The starting design was a 70-residue helical minibinder modelled against superoxide dismutase from Pseudomonadota.

Target sequence: MRILCLDIPAPGASLEKYAPHLNAEALHAWGLYKSGFIRDIYFRQDRPGVAIFLECDSVDEAMSVMAEFPLAKAGLLSFECIPLGSFINWENLFAAEFKNKE

Starting binder sequence: HESPAEREARYRRIVDEVFESNKDLVREFLGEDASDAVVRLNIYANVYAVGGDLEMARKFIREVREALRQ

Modelled complex:
């Protein structure tokens, strides 16, 4: 299933506290990207943070895997993991009977 | 809101503080011959990116790449 993960900075988190972990964090993400667990990862442009798209079996698996990130293990952030499904309303939009075929 | 000069000074302090603990990991990927200056540029790129300035982060990445073409 596809899962969107968004970082939630802990109270008192800061770039100063993140900085010692940033290379290890990127290396950890690279391992997950190479294995196909992370499908896409982006820096957010509305605030400092990430949006990470996973492919895995459940929200529980996503939460367990994401907790292994160096910043999460250091207690500097956690992740909100949001399960995603297809936008099926395309099927409804085009479900009109034969008059839309013309 | 932090000025560009204030941000650069803060980021310089951050890079200085984390250089010794991070340099060996950075060299695992950049090469053992990477100079201290190049290692610092790599750390700068990470700090600017996480700090929300992707344009500056890309500039530092280009400087790292150029320095490694030797």
């Amino acid at each position: 299933m596809r899962i969107l993960c968004l970082d939630i900075p802990a109270p008192g988190a800061s770039l100063e506290k993140y900085a010692p972990h940033l290379n290890a964090e990127a290396l950890h993400a690279w391992g997950l990207y190479k294995s196909g667990f992370i499908r896409d990862i982006y820096f957010r442009q509305d605030r400092p943070g990430v949006a990470i798209f996973l492919e895995c079996d459940s929200v529980d698996e996503a939460m367990s895997v994401m907790a292994e990130f160096p910043l999460a293990k250091a207690g500097l952030l956690s992740f909100e993991c949001i399960p995603l499904g297809s936008f099926i309303n395309w099927e409804n939009l085009f479900a009109a009977e034969f008059k839309n075929k013309e | 809101h932090e000025s560009p000069a204030e941000r650069e000074a803060r980021y310089r302090r951050i890079v200085d503080e984390v250089f010794e603990s991070n340099k060996d990991l950075v060299r695992e990927f950049l090469g053992e011959d990477a100079s201290d200056a190049v290692v610092r540029l790599n750390i700068y790129a990470n700090v600017y990116a996480v700090g929300g300035d992707l344009e500056m982060a890309r500039k530092f990445i280009r400087e790292v790449r150029e320095a490694l073409r030797q």

The binder's first helix lay along a helical stretch of the target. Binder R10 formed a salt bridge with target E16, while Y11, I14, V18, L25 and F29 packed against target residues from L15 to L27. The second helix contributed N46, V47, A49 and V50, and the third placed L54 against F43, on a target strand.

All structures and outcomes here were computed, not measured in experiments. Each variant was compared with the reference, the best design up to that point. Mutations always refer to the binder.

## Variant 1: N22T+A49I

Binder N22 only grazed target P20 and N23, while A49 packed against target F43. According to the prediction, N22T+A49I made the binder much worse at holding the target, and it was discarded. No reliable binding pose emerged. A branched isoleucine may have crowded F43, but the two mutations could not be judged separately.

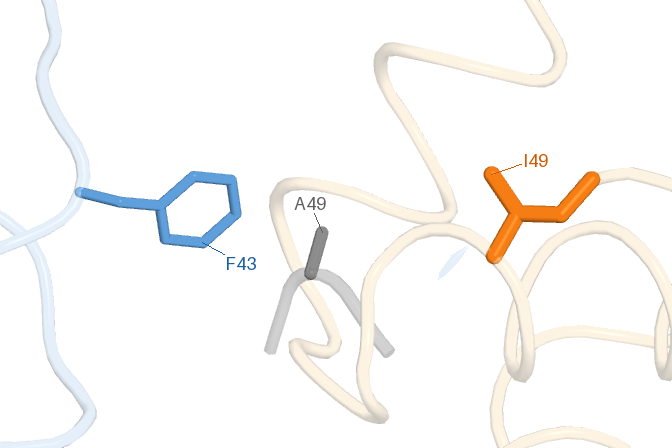
A49I beside target F43, overlaid on the reference pose, with the old side chain in gray, the new one in orange and the target in blue. The close-ups each come from a single predicted structure, whose polar contacts are dashed; the text follows the consensus of the predictions, so the two can differ.

## Variant 2: L41F

L41, in the binder's second helix, had no consistent contact with the target. L41F was predicted to be strongly affinity-reducing and was dropped. The complex could not be modelled with confidence. Target contacts did not explain this, although the larger ring may have disturbed the binder's own packing.

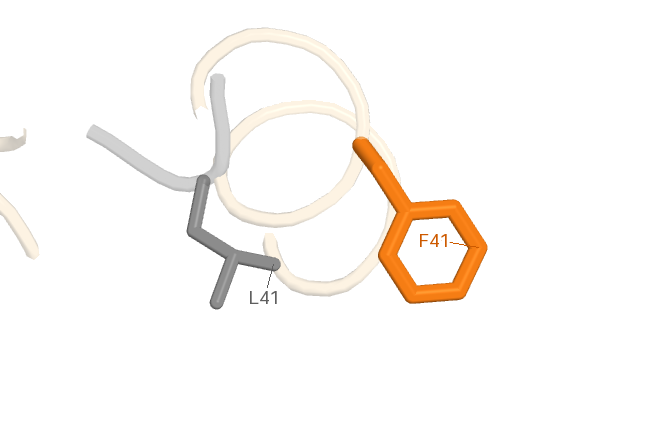
L41F overlaid on the reference pose, with no target residue near enough to draw.

## Variant 3: N22R+V50A

Binder N22 lightly touched target P20 and N23, and V50 packed against target L15, L22 and F43. With N22R+V50A, the reference remained by far the better predicted binder. The variant found no dependable pose. Either the long, charged arginine or the reduced hydrophobic bulk at position 50 could have contributed in this design.

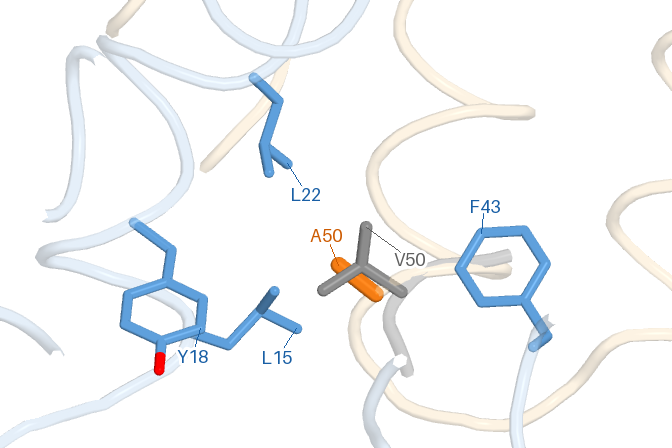
V50A with target L15, Y18, L22 and F43.

## Variant 4: R10Y

R10, in the binder's first helix, paired its positive charge with target E16. The R10Y form was computed to perform worse than the reference and was not kept. Tyrosine only brushed target L15 and E16. Its neutral ring could not replace the salt bridge, which probably accounted for the decline.

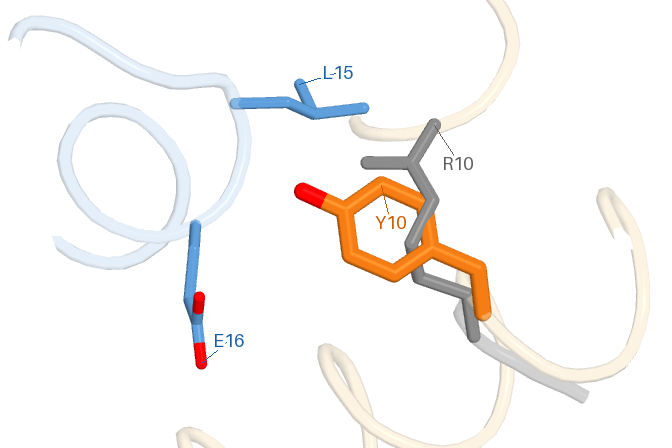
R10Y with target L15 and E16.

## Variant 5: N42R

N42, in the binder's second helix, made only marginal contact with target N23. Following N42R, the modelled complex showed severely impaired binding, so the reference stood. No convincing pose was obtained. Arginine is much longer than asparagine and carries a charge, and the space beside N23 may not have accommodated it.

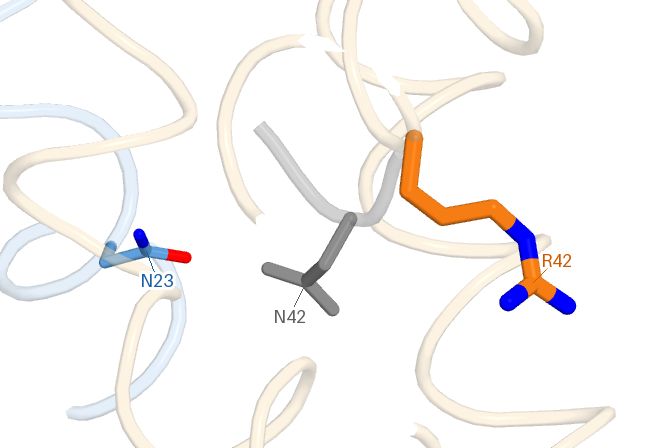
N42R near target N23, overlaid on the reference pose.

## Variant 6: V47I

V47, also in the binder's second helix, packed against target L15. V47I was predicted to give a tighter binder, and this variant became the reference. Isoleucine kept the L15 contact and also reached target A19. One extra carbon apparently extended the hydrophobic contact, which may have helped in this design.

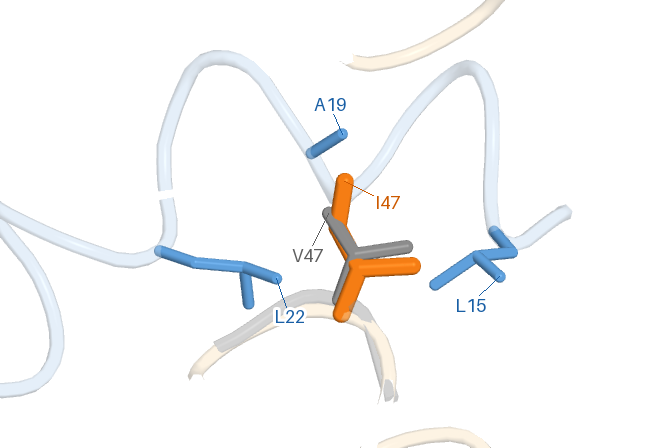
V47I with target L15, A19 and L22.

## Variant 7: V50A

Binder V50 sat against the hydrophobic patch formed by target L15, L22 and F43. The prediction was that V50A alone made the binder far worse at holding the target, and it was set aside. The model settled on no reliable pose. With the surrounding side chains as they then were, removing two methyl groups may have left the patch underfilled.

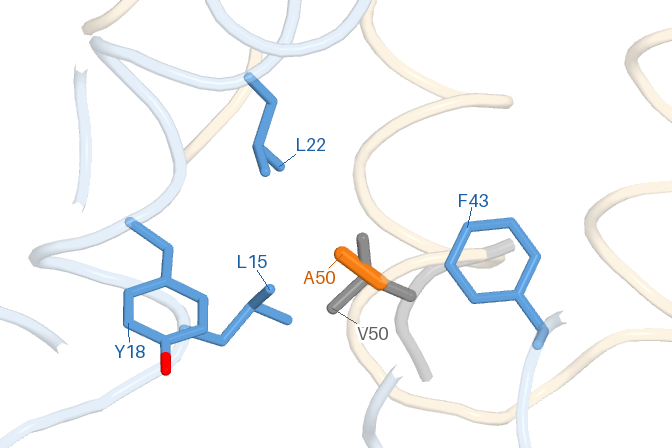
V50A with target L15, Y18, L22 and F43.

## Variant 8: A49S

The methyl group of binder A49 rested against target F43. A49S was classed as strongly affinity-reducing in the computation and was not retained. Its placement on the target was uncertain. Serine is only slightly larger, but it puts a polar hydroxyl beside an aromatic ring and favors helices less than alanine does. Either property could have mattered.

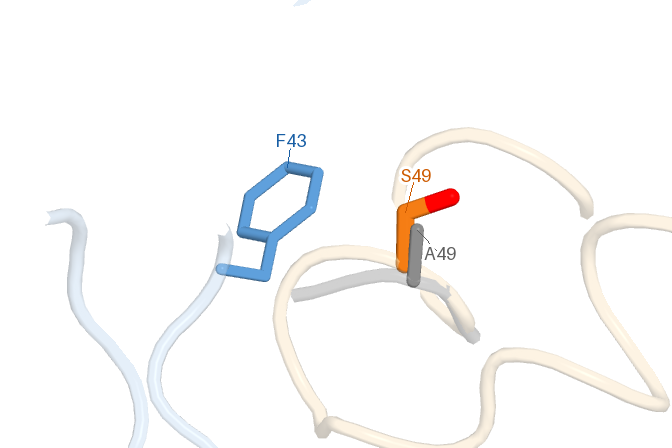
A49S with target F43.

## Variant 9: V18I

V18, in the binder's first helix, packed against target A19 and P20. Against V18I, the reference stayed in place as the much better predicted binder. The variant yielded no trustworthy pose. Alanine and proline hold their side chains close to the backbone, so this spot may have lacked room for even one more carbon.

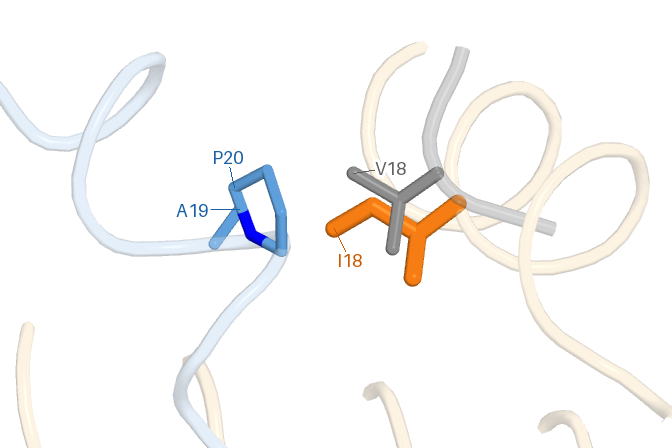
V18I beside target A19 and P20, overlaid on the reference pose.

## Variant 10: L25V

Further along the binder's first helix, L25 lay against target N23 and A24. The L25V form performed worse than the reference in the prediction and was left behind. Valine made no lasting contact with the target, although binder F29 picked up one with N23. The shorter side chain probably could not span the gap that leucine had bridged.

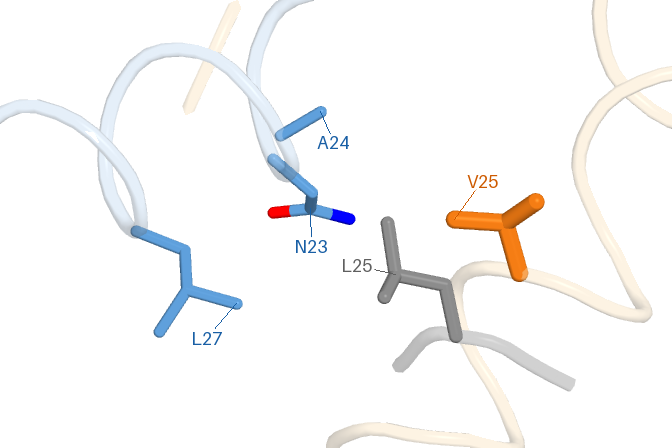
L25V with target N23, A24 and L27.

## Variant 11: N46L

Binder N46 both packed against target L22 and hydrogen-bonded to target N23. After N46L, predicted binding was greatly impaired, and the reference was unchanged. No well-defined complex emerged. Leucine resembles asparagine in size but has no side-chain donor or acceptor, so losing the hydrogen bond was a likely cause.

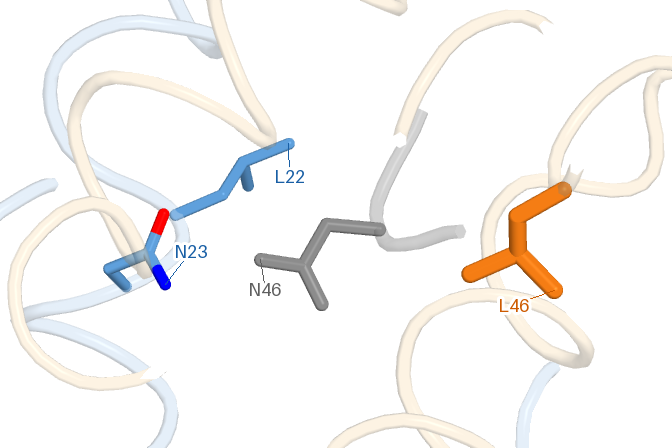
N46L beside target L22 and N23, overlaid on the reference pose.

## Variant 12: E20D+V50A

E20, in the binder's first helix, had no regular target contact, whereas V50 touched target L15, L22 and F43. E20D+V50A was expected to give a far looser binder and was rejected. Its pose could not be established. V50A alone had done similar harm to this same reference, so E20D evidently offered no rescue, and its own effect remained unknown.

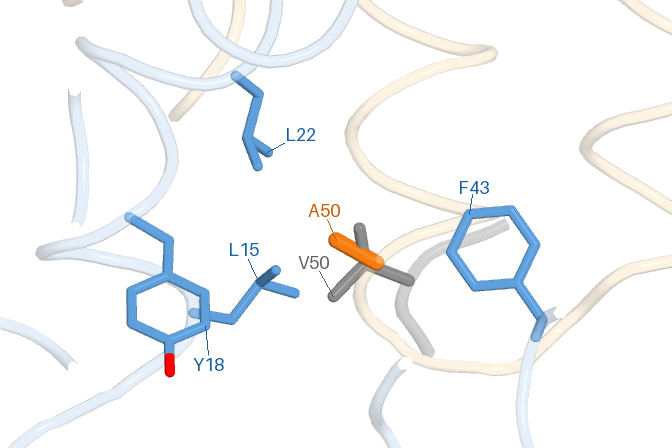
V50A with target L15, Y18, L22 and F43.

## Variant 13: F29I

F29, in the binder's first helix, packed against target L27. According to the model, F29I made the binder better at holding the target, and it joined V47I in the new reference. Isoleucine retained L27 and added a contact with target N23. Its compact shape, branched near the backbone, may have fitted between these residues better than a flat ring.

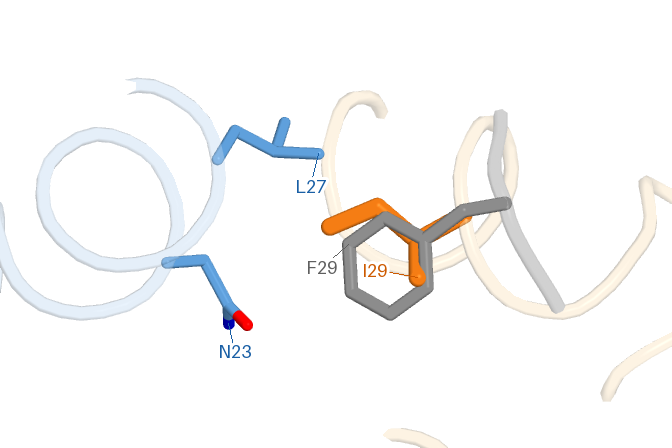
F29I with target N23 and L27.

## Variant 14: R10K

Binder R10 still formed its salt bridge with target E16. R10K was computed to be sharply affinity-reducing and was not adopted. Lysine made only a glancing contact with E16, and binder V18 lost its packing against target A19. Positive charge alone was apparently insufficient. Arginine's longer reach and its ability to form two hydrogen bonds with a carboxylate may have been what counted.

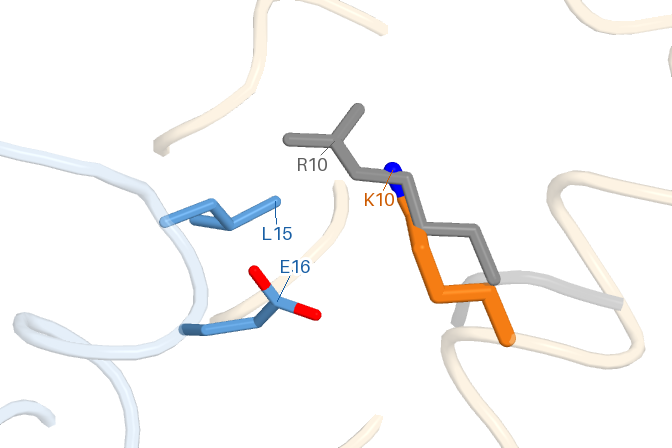
R10K with target L15 and E16.

## Variant 15: I47V

Binder I47 packed against target L15 and A19, and I47V restored the original residue. The variant roughly matched the reference as a predicted binder, so I47 stayed. Valine touched only L15, but binder N22 gained a hydrogen bond to the backbone of target P20. That bond may have offset the lost A19 contact, suggesting that isoleucine's advantage depended on the rest of the design.

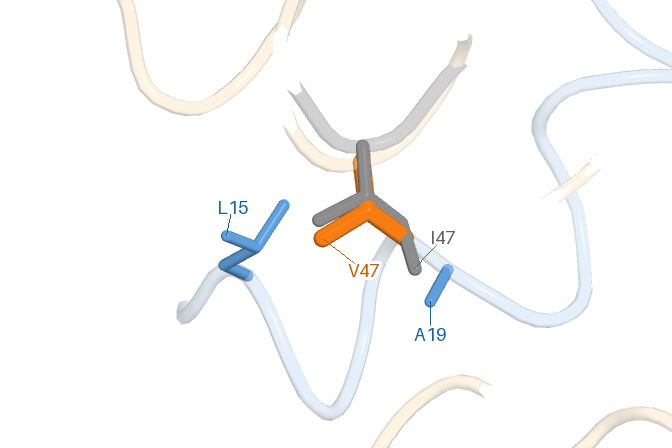
I47V with target L15 and A19.

## Variant 16: I29L+V50L

Binder I29 contacted target N23 and L27, and V50 contacted target L15, L22 and F43. The I29L+V50L form was predicted to perform far worse than the reference and went no further.

Binder L29 lost both contacts and only skimmed target A26. L50 kept target L15 and L22 but exchanged F43 for Y18, while binder N22 hydrogen-bonded to the target P20 backbone. The losses at N23, L27 and F43 could have outweighed the gains, though neither mutation was tested alone.

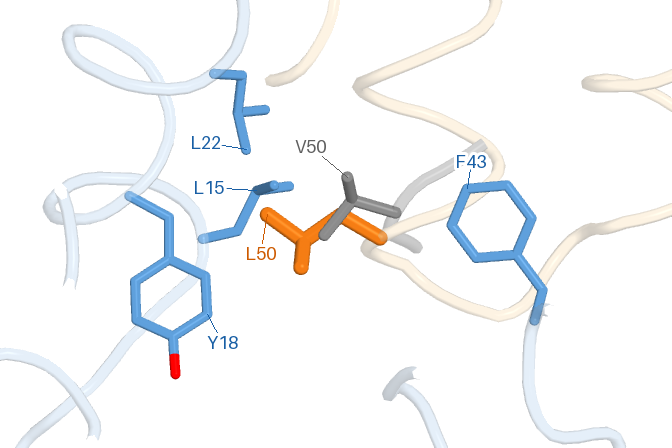
V50L with target L15, Y18, L22 and F43.

## Variant 17: L54F

L54, in the binder's third helix, packed against target F43. Following L54F, the complex showed improved predicted binding, and the variant became the reference.

Phenylalanine kept F43 and extended to Q45 in the adjoining target loop. Binder N22 gained the hydrogen bond to the target P20 backbone and V50 reached target Y18, while binder I14 lost contact with target L15. The broad aromatic ring probably covered more of the surface around F43 and may have shifted the binder slightly.

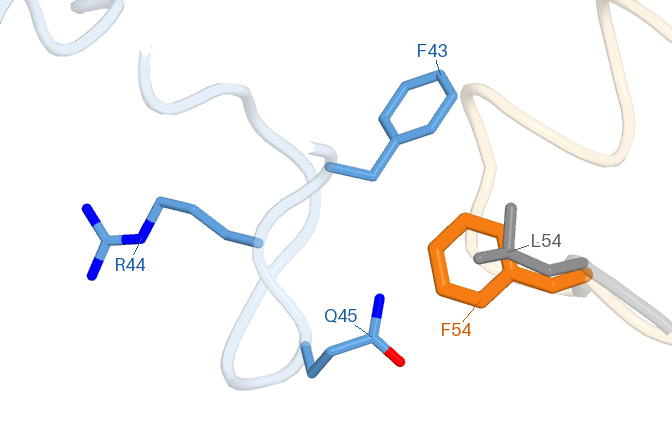
L54F with target F43, R44 and Q45.

## Variant 18: Y44L+V50A

Y44, in the binder's second helix, had no persistent target contact, while V50 now packed against target L15, Y18, L22 and F43. Y44L+V50A was predicted to make a tighter binder than the reference, and both mutations were carried forward.

Binder L44 also stayed clear of the target, A50 touched only target L22, and binder I47 lost target L15. These contacts did not explain the gain. V50A had been damaging in earlier designs, so L44, or the previously added I29 and F54, may have changed how the helices sat. Neither mutation could be credited individually.

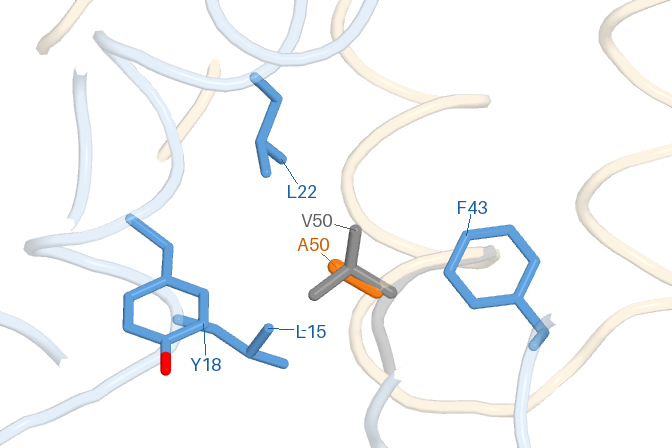
V50A with target L15, Y18, L22 and F43.

## The final design

The best design overall was variant 18, carrying F29I+Y44L+V47I+V50A+L54F. It was predicted to bind far better than the starting design, and its interface was modelled with confidence.

Final binder sequence: HESPAEREARYRRIVDEVFESNKDLVREILGEDASDAVVRLNILANIYAAGGDFEMARKFIREVREALRQ

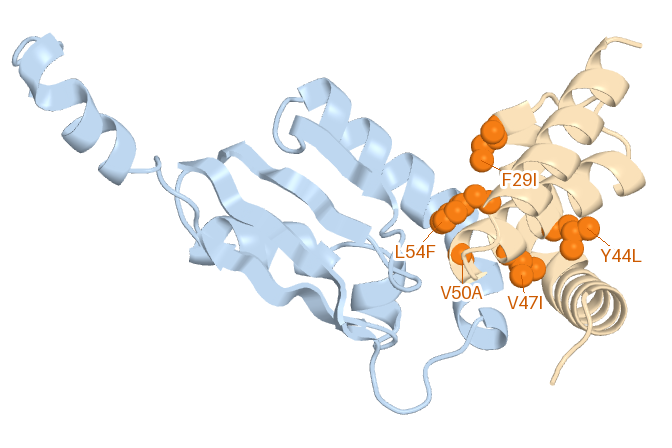
The whole final complex, with the target in pale blue, the binder in pale orange and the side chains that differ from the start as orange spheres.

## What this target wants from a binder

The predictions favored a closely fitted hydrophobic surface held by a few polar anchors. Binder R10 supplied the salt bridge to target E16, and neither lysine nor tyrosine replaced it. Binder N46 hydrogen-bonded to target N23, as did N42 in the final model, while binder N22 bonded to the target P20 backbone.

Along the first helix, binder Y11 and I14 covered target L15 and E16. The models preferred valine at position 18 against target A19 and P20, leucine at 25 against N23 and A24, and isoleucine at 29 against N23 and L27. Isoleucine at 47 reached target A19, although valine did about as well in a later design. Target F43 was best served by a small alanine at 49 and an aromatic phenylalanine at 54. Position 50 took a small hydrophobic residue against target L22, with alanine favored only in the design that also held I29, L44 and F54.

The predictions argued against enlarging binder V18, shortening L25, making A49 polar, placing arginine at 42 or removing the amide of N46. They also disfavored phenylalanine at 41, so a position without target contacts could not be assumed free to change.